Interviewer: The target is eukaryotic translation initiation factor 1 from Takifugu: MSDIQNLKTFDPFKGDDRLPAGTDVHIRIQQRNGRKTLTTVQGIDANYDKKKLVKAFKRKFACNGTVIDHPEYGEVIQVQGDQRNNIRQFIKEVGLASDEQLKVHGF

The starting design is a 72-residue minibinder: SKELYKLYLKRLKRMEKYAGSKESALEFIELNKNAGPGVAYMYFLKDEEAQYEAFKRYLKRLKEVVKELENQ

Predicted complex (target, then binder):
Amino acid sequence: MSDIQNLKTFDPFKGDDRLPAGTDVHIRIQQRNGRKTLTTVQGIDANYDKKKLVKAFKRKFACNGTVIDHPEYGEVIQVQGDQRNNIRQFIKEVGLASDEQLKVHGF
Amino acid sequence: SKELYKLYLKRLKRMEKYAGSKESALEFIELNKNAGPGVAYMYFLKDEEAQYEAFKRYLKRLKEVVKELENQ
């Protein structure tokens, strides 16, 4: 009896109860030497728990991942694979950034 | 529309059971973190006080939506 999930369209925080629009969130692909692709996420606000986010990404997208400390950009999420669309969709649905703040970089 | 009202009312009544304290609200958030975007948002906030404030705002907005649906 988990009927709360059936209310996907109800988002009481859209537009007025979230953090001020600050920095953009950048979602990038990176190909390492060898074969595996990484997806990085930079710029998620400090008020959000990036460790919890990585745990959720790993579980939902069946990938590995971690949070790294970048000298200039602070906490950056890294996950294995091309998870750009999955992460964009997740962040937008949860409301951690607006659609206009989400910058997805391609090949 | 009747289905949407029933679903929102059910969520409202459930959340009201947890509204008596910060501790119970945090319990609701943990138990329901996968239930939808609003609760997921609360779960991902770093600060427990921020989580409790978000719970209270969610509940207020949910009450407002339920009331609007009753008037349709």

Where do they meet?

Designer: The binder's third helix and the following loop lie against target residues including Tyr48, Lys52, Phe90 and Val94. Its first and fourth helices meet the target's N-terminal stretch, around Phe10. All structures and outcomes here are computed predictions, not measurements.

Interviewer: How would the binder fare with Arg14Asp, Tyr43Ala and Phe44Ala?

Designer: Likely worse, so the start remains the working design. In helix 3, Ala44 keeps a backbone hydrogen bond to target Asp49 but loses the ring's packing against Lys52, Leu53, Ala56, Phe90 and Val94. Ala43 only grazes target Lys52. Losing aromatic surface probably hurts.

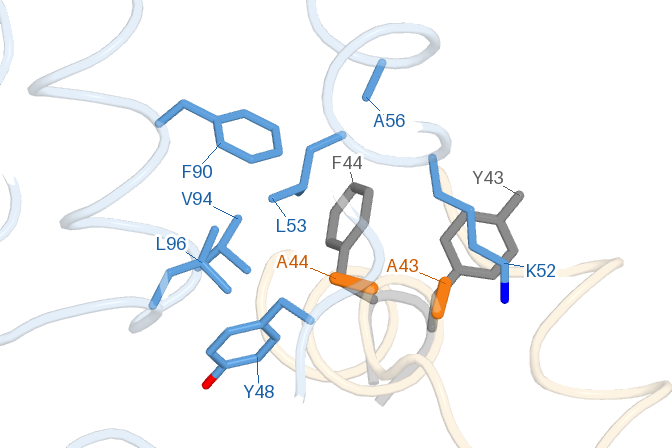
Phe44Ala and Tyr43Ala near target Lys52 and Phe90, with old side chains gray, new ones orange and target residues blue. Each close-up shows one of several predicted models, with close polar atoms joined by dashes; some don't hold up in repeat predictions, and the text doesn't count them.

Interviewer: Is binding stronger or weaker with Leu7Val, Arg11Ser and Arg14Asn?

Designer: Neither; it is predicted to be about equal, so they are not kept. In helix 1, Val7 loses contact with target Asp3, Ser11 still meets target Leu7, and position 14 has no lasting partner. These side chains seem to contribute little.

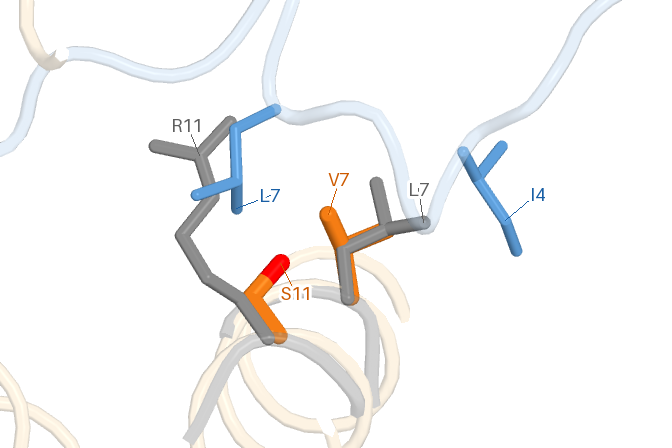
Arg11Ser and Leu7Val near target Ile4 and Leu7, with the old binder overlaid on the new pose.

Interviewer: Could Leu7Lys, Arg14Glu and Arg61Lys weaken the interaction?

Designer: Unlikely; it should stay similar, and the working design stands. Arg61, in helix 4, forms salt bridges with target Asp16 and Asp17, whereas lysine simply rests against Phe13 and Asp17. Those bridges appear dispensable.

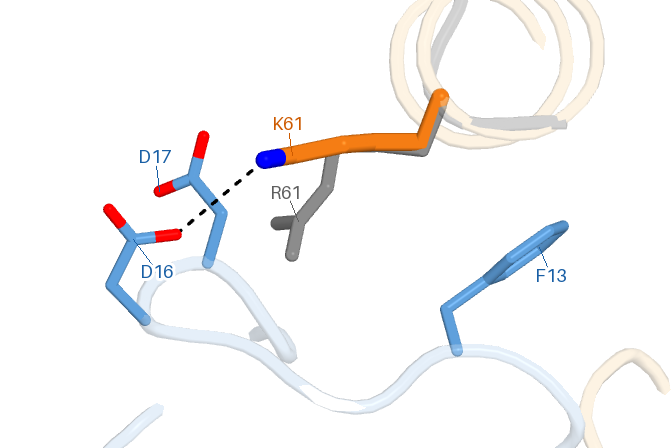
Arg61Lys near target Phe13, Asp16 and Asp17, with the old binder overlaid on the new pose.

Interviewer: Does binding rise after Ala35Ile, Leu45His and Lys46Glu?

Designer: No, it is predicted to fall sharply. The original loop residues touch target Ile4, Asn47 and Tyr48, with binder Lys46 also hydrogen-bonding to the target backbone. The variant cannot be placed reliably, leaving the cause unclear.

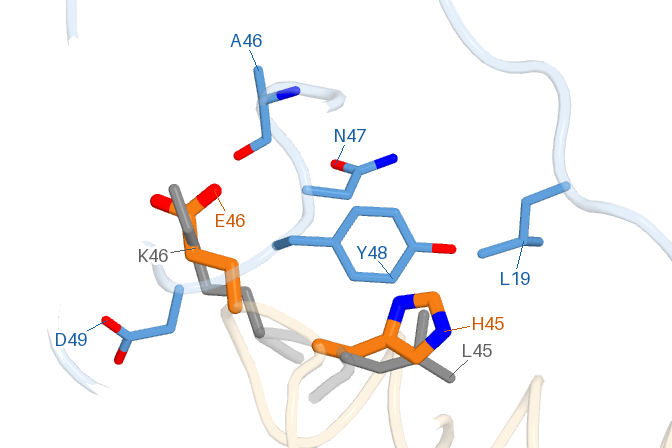
Lys46Glu and Leu45His near target Ala46, Asn47 and Tyr48.

Interviewer: What do Ala35Met, Met42Arg and Arg61Glu do to the interaction?

Designer: They are expected to loosen it greatly, and no dependable complex emerges. Glutamate at 61 may repel target Asp16 and Asp17, while arginine puts a charge where Met42 lies against target Phe13.

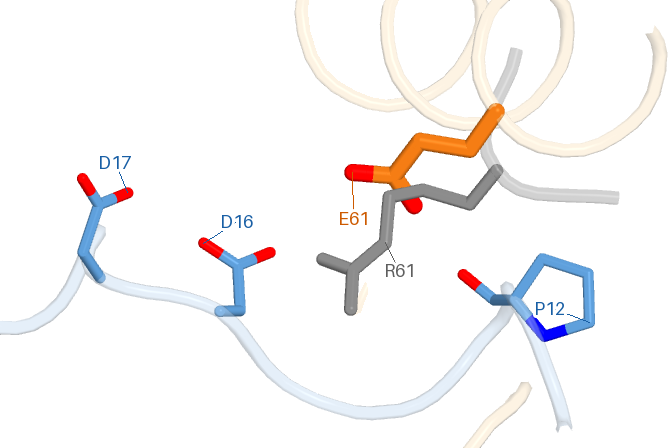
Arg61Glu near target Pro12, Asp16 and Asp17.

Interviewer: How would a round with Phe28Trp, Arg61Lys and Leu62Phe fare?

Designer: Likely better, and it becomes the working design. Phe62 keeps leucine's contact with target Phe10 and also reaches target Leu7, plausibly adding hydrophobic packing. Lys61 touches target Pro12 without arginine's salt bridges, and Trp28, in helix 2, makes no steady contact. No single mutation can take the credit.

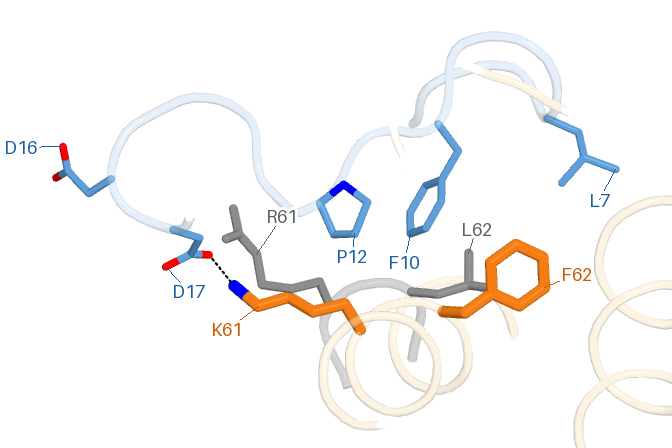
Arg61Lys and Leu62Phe near target Leu7, Phe10 and Pro12.

Interviewer: Stronger or weaker with Gly36Pro, Pro37Gly and Phe62Leu?

Designer: Stronger, by prediction, and all three carry forward. The binder shifts: its loop gives up Pro37's contacts with target Thr9 and Asp11, Pro36 meets target Glu93, and Gly38's backbone hydrogen-bonds to target Arg18 and Glu93. The restored Leu62 now lies against target Phe13. Moving the rigid proline may reshape the loop to allow those bonds.

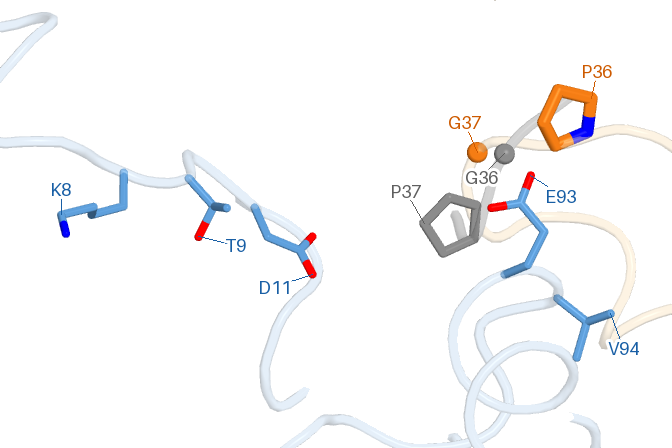
Pro37Gly and Gly36Pro with target Thr9, Asp11 and Glu93.

Interviewer: Could Pro36Ile, Gly38Leu and Gln51Met weaken the interaction?

Designer: Yes, they likely do. Ile36 only brushes target Glu93, and Leu38 keeps its backbone bond there but loses the one to target Arg18. Position 51 stays marginal. The loop may accommodate bulk at 38 poorly.

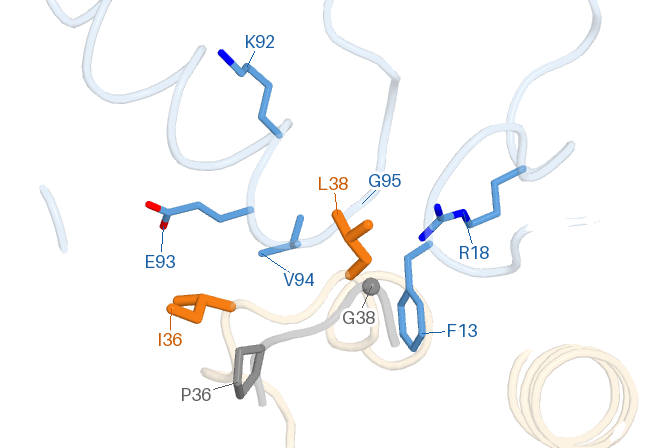
Gly38Leu and Pro36Ile near target Arg18 and Glu93.

Interviewer: Does binding rise with Phe44Glu, Tyr58Phe and Val65Met?

Designer: No, predicted binding drops steeply, with no trustworthy placement. Tyr58 and Val65 normally cover target Phe13, but their replacements are fairly conservative. The likelier problem is a carboxylate where Phe44 meets the target's nonpolar Leu53, Ala56 and Phe90.

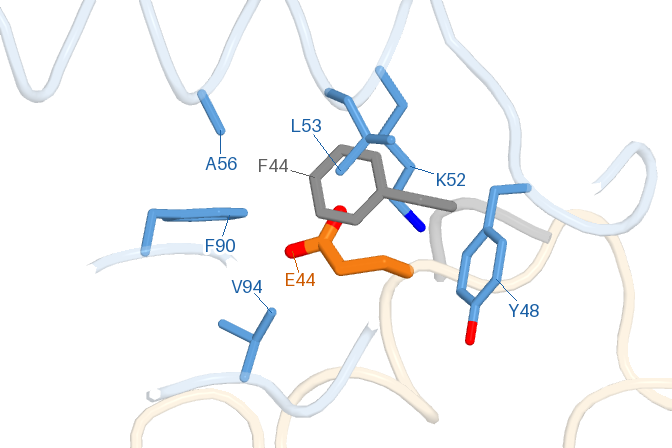
Phe44Glu near target Leu53, Ala56 and Phe90.

Interviewer: What do Pro36Asn, Gly37Lys and Tyr41Trp do?

Designer: Nothing notable; the modelled interaction holds, and the working design stays. Trp41 preserves tyrosine's packing against target Arg18, Tyr48, Gly95 and Leu96, and its backbone bond to Val94. Asn36 still meets target Glu93. Another aromatic at 41 seems acceptable, and proline at 36 is apparently optional.

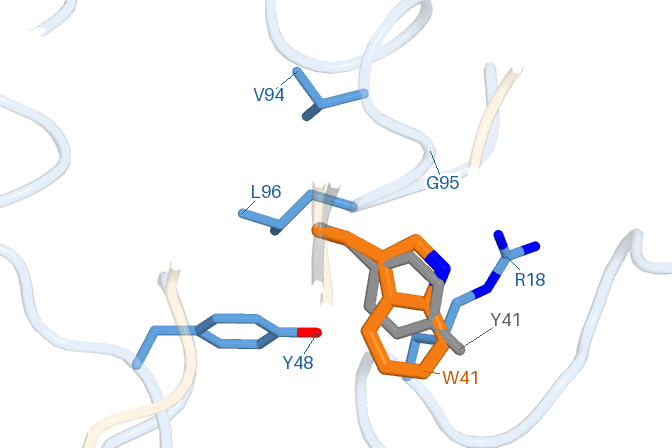
Tyr41Trp near target Arg18, Tyr48 and Val94.

Interviewer: How would the binder fare carrying Gly38Ala, Val39Leu and Ala40Gly?

Designer: Likely far worse than the working design. Position 38 loses its hydrogen bonds to target Arg18 and Glu93, and positions 40 and 41 lose theirs to target Val94. Glycine permits backbone angles that alanine resists, so even these small swaps may distort the entry to helix 3.

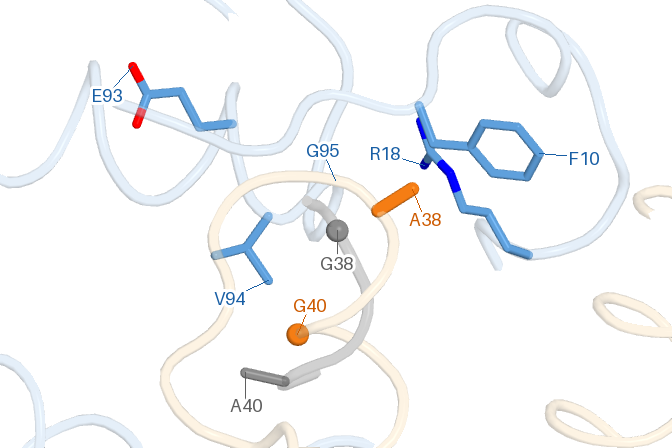
Gly38Ala and Ala40Gly near target Arg18, Glu93 and Val94.

Interviewer: Stronger or weaker with Tyr43Val, Leu45Pro and Lys61Arg?

Designer: Much weaker, the prediction says, with no convincing arrangement. Tyr43 ordinarily contacts target Lys52, and Leu45 target Asn47 and Tyr48. Since the starting design accommodates Arg61, suspicion falls on the lost ring or on proline constraining the loop.

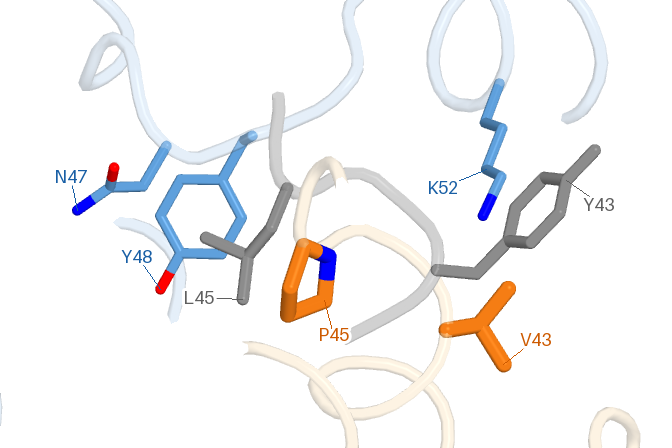
Leu45Pro and Tyr43Val near target Asn47, Tyr48 and Lys52.

Interviewer: Could Tyr43Arg, Leu45Lys and Tyr58Trp weaken the interaction?

Designer: Yes, that is likely. Arg43 keeps the hydrogen bond to target Lys52 but loses the packing, and binder Gly38 loses both its bonds. Lys45 gains a salt bridge to target Asp17, while Trp58 stays on target Phe13. The new charge pairing apparently cannot offset the losses.

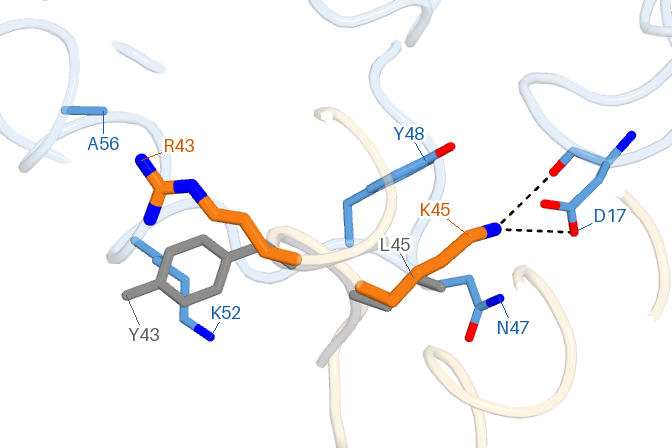
Leu45Lys and Tyr43Arg near target Asp17, Tyr48 and Lys52.

Interviewer: Does binding rise in the round with Tyr8Glu, Tyr41Glu and Leu45Glu?

Designer: No, it is computed to fall heavily, and the binder's position becomes uncertain. The original side chains cover target Pro12, Phe13, Tyr48 and Leu96. Glutamates probably suit that largely nonpolar surface poorly, because burying a charge is costly.

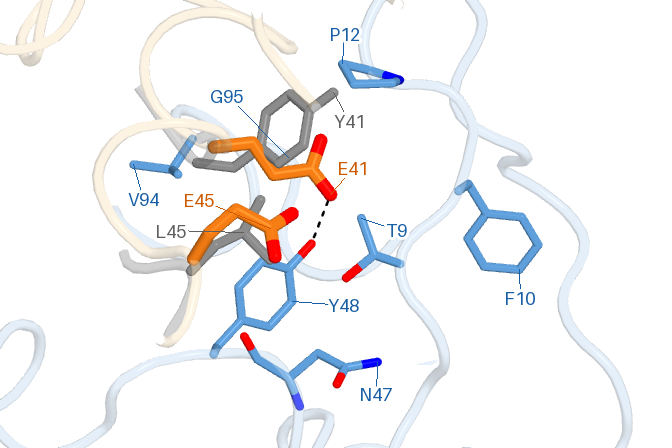
Tyr41Glu and Leu45Glu with target Asn47, Tyr48 and Val94.

Interviewer: What do Gly38Glu, Phe44Trp and Leu62Ile do to the interaction?

Designer: They should loosen it. Trp44 keeps phenylalanine's contacts and adds target Val94 and Leu96, but positions 38 and 40 lose their backbone bonds, and Ile62 scarcely reaches target Phe13. Those losses may outweigh the extra packing; tryptophan's own effect is unresolved.

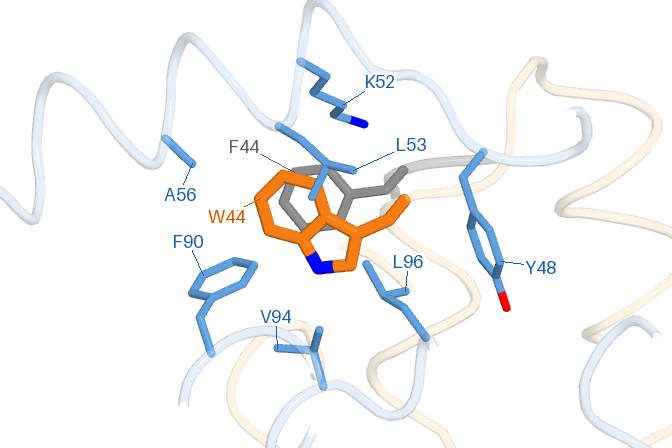
Phe44Trp near target Leu53, Phe90, Val94 and Leu96.

Interviewer: How would Tyr43Asp, Phe44Val and Lys61Val fare?

Designer: Likely far worse, with no reliable structure to inspect. Both rings beside target Lys52 disappear, along with the lysine against target Phe13. Valine is probably too short to replace Phe44, and both it and aspartate are poor helix formers.

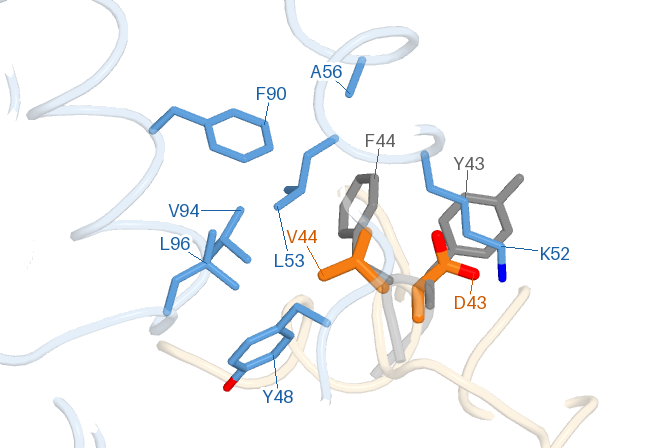
Phe44Val and Tyr43Asp near target Lys52, Leu53 and Phe90.

Interviewer: Stronger or weaker with Leu4Lys, Tyr41Gln and Tyr58Trp?

Designer: Far weaker, as modelled. The binder shifts, position 4 lets go of target Phe10, and position 58 moves from target Phe13 to Phe10. Gln41 hydrogen-bonds to target Tyr48 and Gly95, but the original backbone bonds from positions 38, 40 and 41 vanish. A ring at 41 may help hold that segment in place.

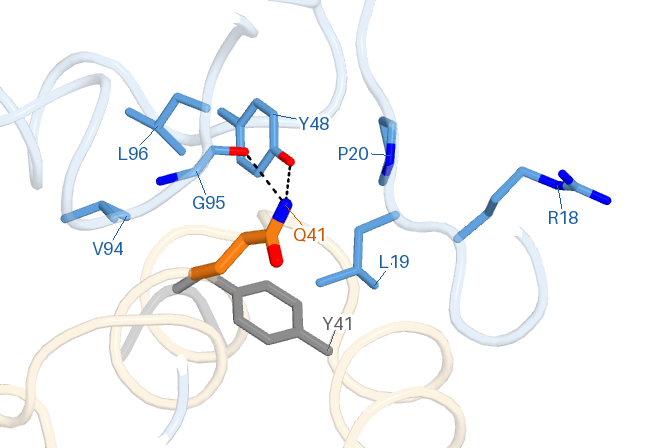
Tyr41Gln near target Tyr48, Val94 and Gly95.

Interviewer: Which design comes out best overall?

Designer: The working design from round seven, predicted to bind far better than the start, with a confidently modelled interface. It carries Phe28Trp, Gly36Pro, Pro37Gly and Arg61Lys: SKELYKLYLKRLKRMEKYAGSKESALEWIELNKNAPGGVAYMYFLKDEEAQYEAFKRYLKKLKEVVKELENQ

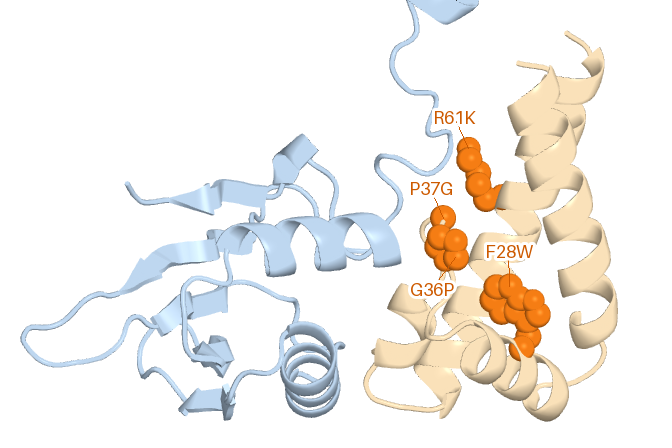
The final complex, with the target pale blue, the binder pale orange and side chains differing from the start as orange spheres.

Interviewer: What does this target want from a binder?

Designer: The predictions favor aromatics on helix 3: phenylalanine at 44 against target Leu53, Ala56 and Phe90, tyrosine at 43 against Lys52, and tyrosine or tryptophan at 41 against Arg18 and Tyr48. They also favor backbone pairing on either side, from binder Gly38, Ala40 and Tyr41 to target Glu93 and Val94, and from binder Lys46 to target Asn47, with Leu45 packing alongside. Binder Leu4, Tyr8, Tyr58, Leu62 and Val65 supply nonpolar cover for target Phe10, Pro12 and Phe13.

Because the mutations come in groups, individual preferences remain inferences. Still, the predictions argue against shrinking or charging the central aromatics, replacing Gly38, putting proline or polar residues at 45, or placing an acid at 61. Extra salt bridges or bulk appear to be poor substitutes for the backbone hydrogen bonds.